The target is a putative restriction endonuclease domain-containing protein from Thermomonosporaceae. Its binding site combines exposed β-strand edges, neighboring loops and an arginine-bearing helix.

Target sequence: MLLSFTERHGPWTVDELHRLPDDELNRYEIDDGVLIVSPRPSSPHQAALLELAVLLRGPARAAGLEVLPEVEVVTDRRDDWLKVPDIAVVAWDAFDSEPQEYQAADVALVAEISGSRQSRNRDFGEKLDAYAEAGIEHYWVLELVPVPKLTVFELVDGTYKQIAASGELIKLGRPFPVEIDPGRLTRPRRD

The starting design is a 65-residue minibinder: MSKDDLMIIREYNEDGELERIIIIPPLQYRQEDGTYRPATPEEIRAARERMKENLKDYPNLRLDD

Computed backbone of the complex, before any changes:
């Protein structure tokens, strides 16, 4: 008697995604074969992204890394996985090859900026697990609401360990020496 | 294959704004030889009804018709 699994959803693949027409208004990701279409982030999200990227750029370059917004990240282990993190910090050798997408093995740090409860739940849940599985050493989540707070994860034996979580100044030695004051990454509301 | 064969779920945030669109890949059934066949129209309708029932507890998720 043969036992078989009878149904599945056939995965979306990276190749299929790249065959879609270009859409500069939306961001496309593949979560375990499921296609995710995200609208443009809000202006506060974009502003926080810029401030964090600018803060990281000098220290990253001193360590042979490049800070990039919204680049595609894939793994060589599966064709149904593609992420577009808000910030990726990549090896200079990979950057110099001018790739269409970056291999997770060439990414030292991913940062996600969280502006809603739904995005927060994903950034601390399924995305945390996904980036750990991809082997990315450093994962940061910047929450914007109710007040700015940065949580820093480092990969240890295949799982992320929380190194810091603070709305106050954080001093890190890895992935490179850097100090982050989350309150300086956003502007207080005028009203 | 038409758009009607895909399950498309819209997710909304607490402010009622679109958070993301989730496009479920086509439903398939594994055969005895290890290959997969596409779902029939009846199987697709049944899967859509199950999804509607599953989503009742998640008011921020809406299945496209």
């Amino acid at each position: 008697m043969l036992l078989s699994f009878t149904e599945r959803h056939g995965p979306w693949t990276v190749d299929e995604l790249h065959r879609l027409p270009d859409d500069e208004l939306n961001r496309y990701e593949i979560d375990d074969g499921v296609l995710i279409v995200s609208p443009r982030p809000s202006s506060p999200h974009q502003a926080a992204l810029l401030e964090l990227a600018v803060l990281l750029r000098g220290p990253a370059r001193a360590a042979g890394l490049e800070v990039l917004p919204e680049v595609e990240v894939v793994t060589d282990r599966r064709d149904d996985w593609l992420k577009v993190p808000d910030i990726a910090v990549v090896a200079w050798d990979a950057f110099d090859s001018e790739p269409q997408e970056y291999q997770a093995a060439d990414v030292a740090l991913v940062a996600e900026i969280s502006g809603s409860r739904q995005s927060r739940n994903r950034d601390f849940g399924e995305k945390l697990d996904a980036y750990a599985e991809a082997g990315i050493e450093h994962y940061w989540v910047l929450e914007l609401v109710p007040v700015p707070k940065l949580t820093v994860f480092e990969l240890v034996d295949g799982t992320y360990k929380q190194i810091a979580a603070s709305g106050e100044l954080i001093k890190l030695g890895r992935p490179f020496p850097v100090e982050i004051d989350p309150g300086r990454l956003t502007r207080p509301r005028r009203d | 294959m038409s758009k009607d064969d895909l399950m498309i779920i819209r997710e909304y945030n607490e402010d009622g704004e679109l958070e993301r669109i989730i496009i479920i890949p086509p439903l398939q059934y594994r055969q005895e030889d290890g290959t997969y066949r596409p779902a029939t129209p009846e199987e697709i309708r049944a899967a859509r009804e199950r999804m509607k029932e599953n989503l009742k507890d998640y008011p921020n998720l809406r299945l496209d018709d």

All structures and effects on binding described here are computed predictions, with no laboratory measurement behind them. Each mutant is made from, and compared with, the parent sequence, meaning the best design so far.

Binder I21, in strand 2, pairs its backbone with target V37, while loop residue P25 nestles against target H9, G10, P11, W12 and V34. What does I21->H/P25->I do? Predicted affinity falls sharply, and the mutant is dropped. No reliable bound arrangement emerges, so neither change can be singled out.

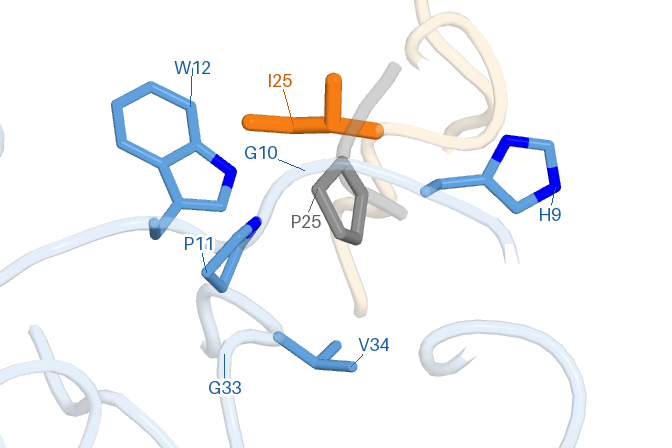
P25->I near target H9, G10, P11 and W12, with the old side chain gray, the new one orange and target residues blue. Only one of the repeated predictions is pictured each time, with dashes for its possible hydrogen bonds; the text follows the consensus of the predictions, so the two can differ.

What about I21->T/E32->D, altering the same partner of target V37 and a loop residue with no lasting target contact? The mutant ranks higher and becomes the parent sequence. Binder T21 keeps the backbone bond and D32 stays unengaged, so the contacts leave the gain unexplained.

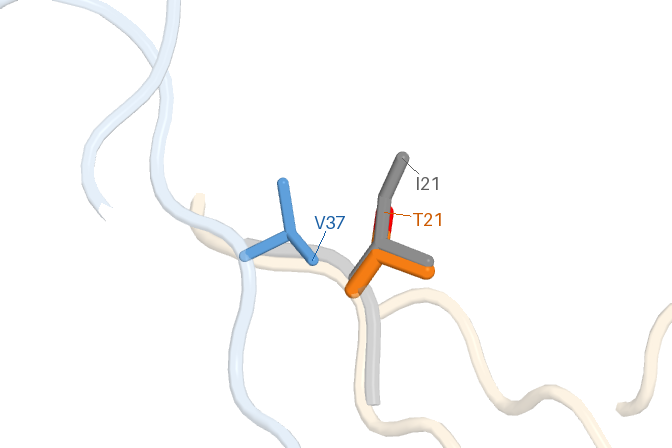
I21->T beside target V37.

Binder E19, in strand 2, forms a salt bridge with target R122, P25 lies along target H9 to W12, and R30, in strand 3, pairs with target T6. How does E19->Y/P25->L/R30->W fare? Predicted affinity is about the same, and the parent sequence stays. Y19 gives up the salt bridge but lies against target Q118, S119 and R122, while L25 and W30 keep their backbone bonds. New packing may offset lost polar contacts.

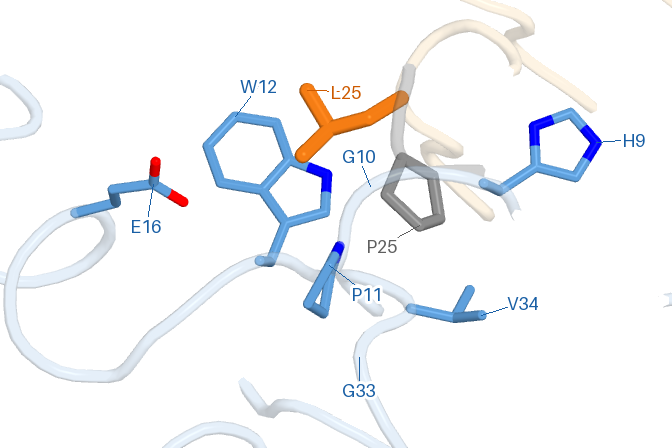
P25->L among target H9, G10, P11 and W12.

Suppose the R122-bridging glutamate and that same proline instead become E19->L/P25->Y: what follows? This mutant underperforms badly in silico, yields no credible complex and is discarded. Leucine cannot replace the glutamate's polar bonds, and tyrosine may crowd the target loop, but either explanation is a guess.

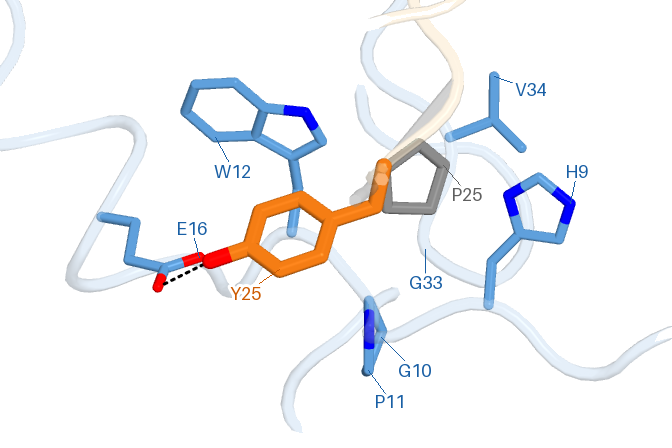
P25->Y with target H9, G10, P11, W12 and V34.

Binder Y12, in strand 1, and loop residue E14 only graze the region around target Q118, whereas L27, in strand 3, rests on target E7 and H9. Where does Y12->E/E14->H/L27->A land? It ranks far lower and is not kept. A27 no longer reaches H9, and binder I23 loses its hold on target W12. The shorter side chain may loosen this region, though the other changes could contribute.

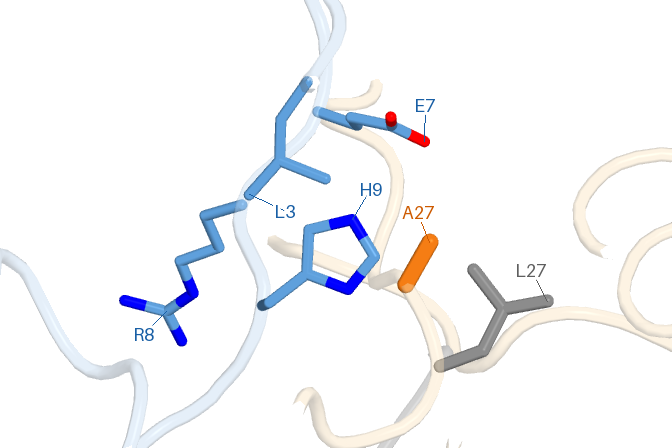
L27->A near target L3, E7, R8 and H9.

In strand 2, binder R20 touches target I36 and bridges to E126, while sitting near the like-charged R122. In the binder helix, M51 contacts target M1 and N54 brushes it. Does R20->W/M51->R/N54->M help or hurt? It is predicted to impair binding, so the parent sequence stands. W20 spreads over target I36, S38 and the helix, but the E126 bridge disappears, as does the one from binder E19 to R122. Extra packing probably fails to repay those charge pairs.

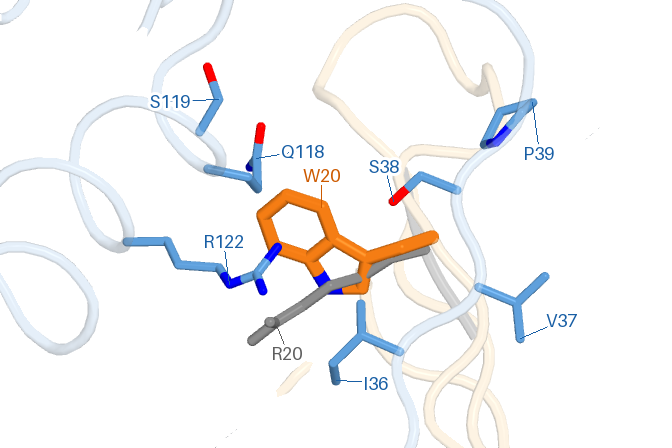
R20->W amid target I36, S38, Q118, S119 and R122.

What if N54->W alone puts a large ring where the binder helix skims target M1? The ranking hardly moves, and the change is left behind. Tryptophan makes the same glancing contact, suggesting that this position is peripheral.

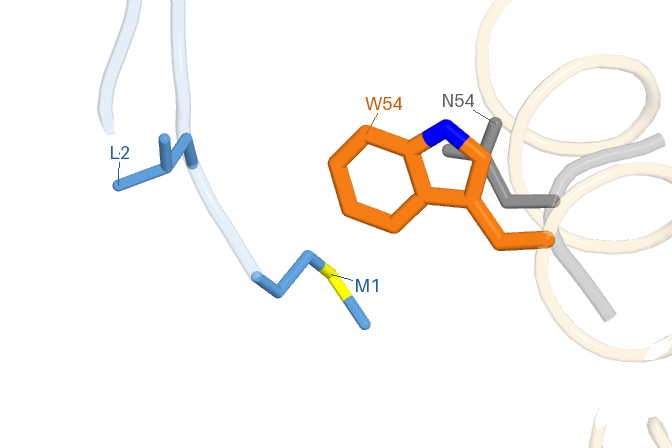
N54->W near target M1 and L2.

Binder E14 lightly touches target S116 to Q118, I24 in strand 2 meets target H9, and Y36 in strand 4 leans on target R8. What comes of E14->D/I24->L/Y36->W? Predicted affinity rises, making this the parent sequence. D14 forms a salt bridge with target R117 and a hydrogen bond with Q118, L24 adds target M1 and V34, and W36 covers target L2, T6, E7 and R8. Charge pairing and broader packing may both contribute.

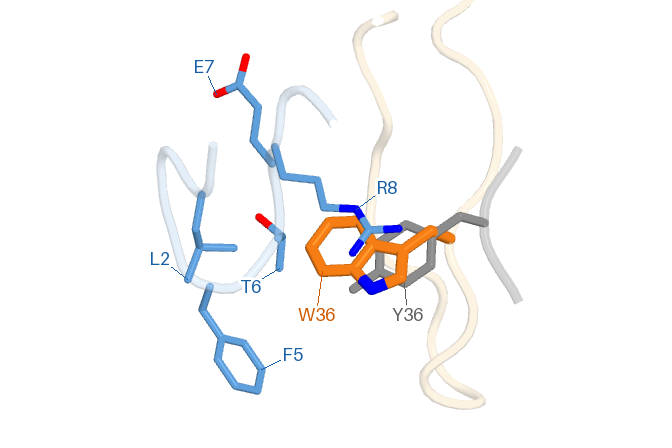
Y36->W alongside target L2, T6, E7 and R8.

Binder E11, in strand 1, bridges to target R122, and Y29, in strand 3, hydrogen-bonds to target E7. How does the added positive charge of E11->K/Y29->R play out? It is expected to reduce affinity greatly and is rejected. R29 does form a salt bridge with E7, but K11 disengages and binder D14 loses target R117 and Q118. The arginine-bearing helix likely repels the lysine.

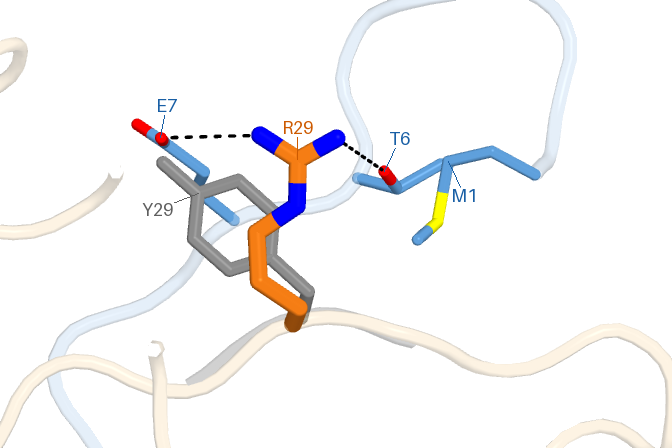
Y29->R near target M1, T6 and E7, with the old binder laid onto the new pose.

Binder loop residue L18 scarcely reaches target P39, and L27 still rests on target E7 and H9. What should we expect from L18->Y/L27->M? The mutant ranks lower and is set aside. Y18 settles against P39, but M27 loses E7, and binder E19 loses its bond to target S119. These losses may outweigh the new contact.

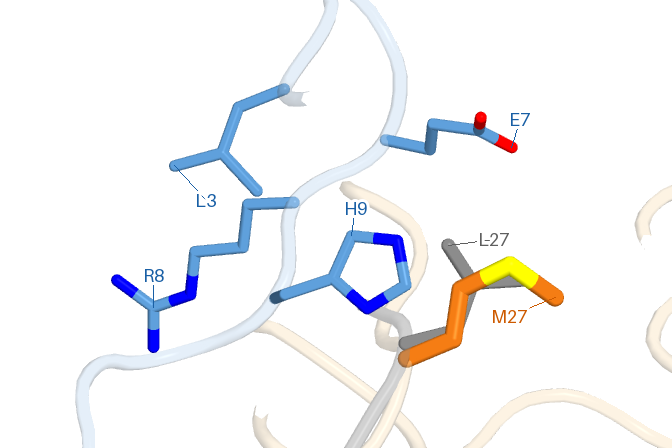
L27->M beside target L3, E7, R8 and H9.

Binder M7, in strand 1, lies against target H9. Does M7->N matter? Predicted affinity falls, so methionine stays. Asparagine makes no persistent target contact, probably because it is too short and polar to cover the histidine ring.

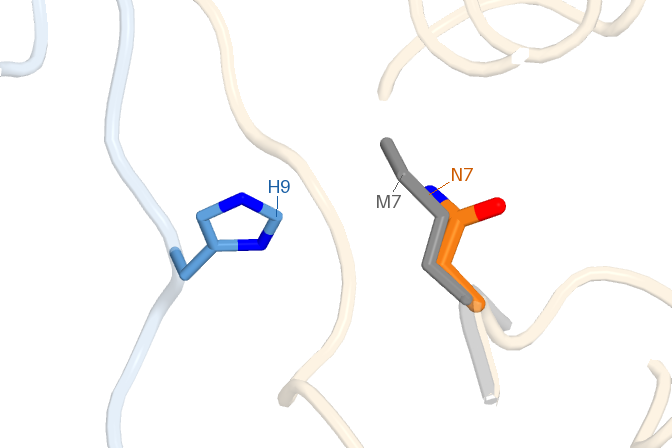
M7->N and target H9.

Binder E11 and R20 pair with target R122 and E126, respectively. What happens with E11->H/R20->N? The mutant is predicted to impair binding severely and goes no further. Both new residues still touch the target, but both salt bridges vanish, along with that of binder E19. This suggests that the charge network matters more than contact alone.

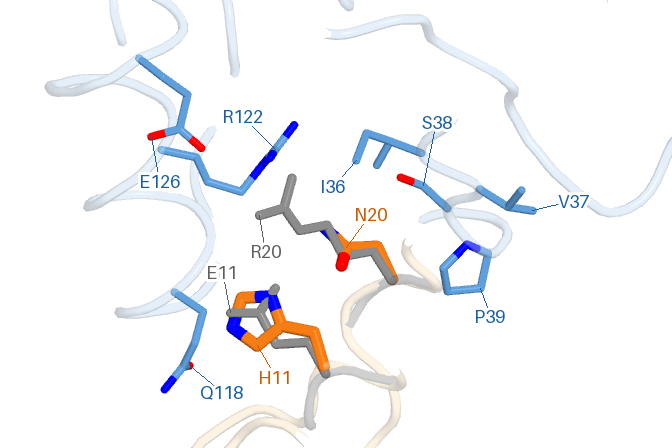
R20->N and E11->H with target I36, S38, Q118, R122 and E126.

Binder P25 sits against target H9 to W12, G33 and V34. What does P25->N do on its own? It outperforms the parent sequence in silico and replaces it. N25 packs less widely, but keeps the backbone bond to H9 and adds a side-chain hydrogen bond to the backbone of target G10. A compact polar group seems to suit this exposed stretch of backbone.

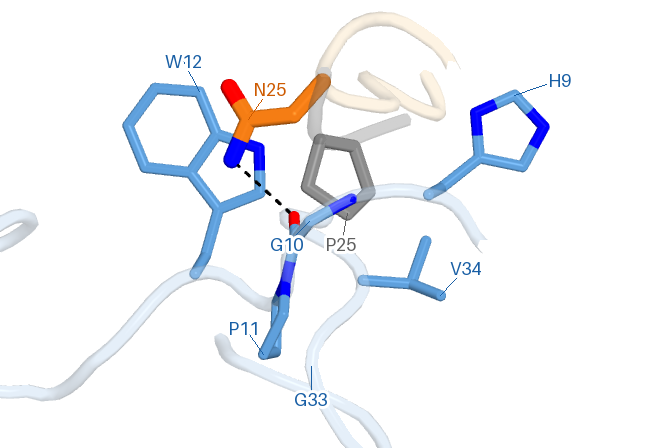
P25->N among target H9, G10, P11, W12 and V34.

Binder N54 now just brushes target L2. Would N54->F make a difference? Predicted affinity is essentially unchanged, and asparagine is retained. The ring finds no stable partner, and a salt bridge that appears between binder R50 and target E7 brings no evident benefit.

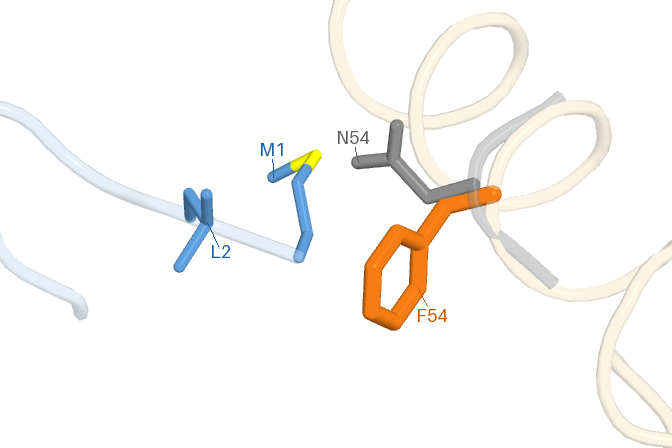
N54->F near target M1 and L2.

Binder T21 holds target V37 through its backbone. How does T21->E compare? It is expected to reduce affinity, so threonine remains. The backbone bond survives, and binder N25 and R50 even gain bonds to target P11 and E7, so the contacts do not account for the loss.

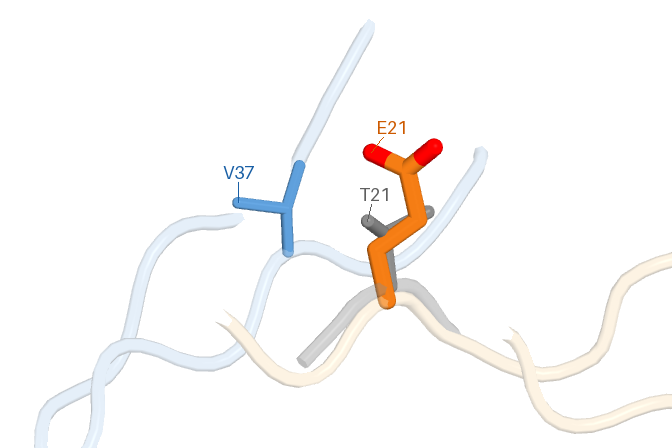
T21->E beside target V37.

The best design carries E14->D/I21->T/I24->L/P25->N/E32->D/Y36->W. It ranks far higher than the start and has a confidently predicted interface.

Final sequence: MSKDDLMIIREYNDDGELERTIILNPLQYRQDDGTWRPATPEEIRAARERMKENLKDYPNLRLDD

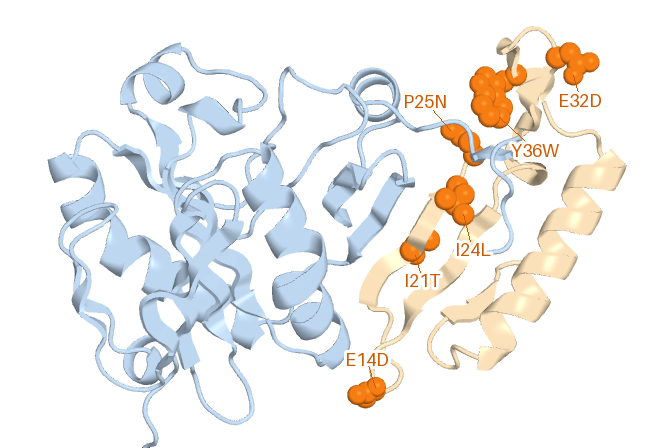
The final complex, with the target pale blue, the binder pale orange and side chains that differ from the start as orange spheres.

What, then, does this target want? The predictions favor a binder that pairs backbone to backbone, with positions 21 and 23 meeting target V37 and L35, and positions 28 and 30 meeting target R8 and T6. Facing the target helix, they favor acidic residues at binder 11, 14 and 19 for R117 and R122, and arginine at 20 for E126. Around target H9 they favor hydrophobic M7, L24 and L27, with the binder's broad W36 covering target T6 to R8. They also prefer asparagine at binder 25 and threonine over glutamate at 21. Those two preferences and the one for M7 rest on single changes, while the others are inferred from combined ones.

The predictions argue against a positive charge at binder 11, dismantling the salt bridges to the helix, and shortening residues 7 or 27. Isoleucine and tyrosine at 25 are suspect, although neither is tested alone, and large rings at 54 offer no predicted gain.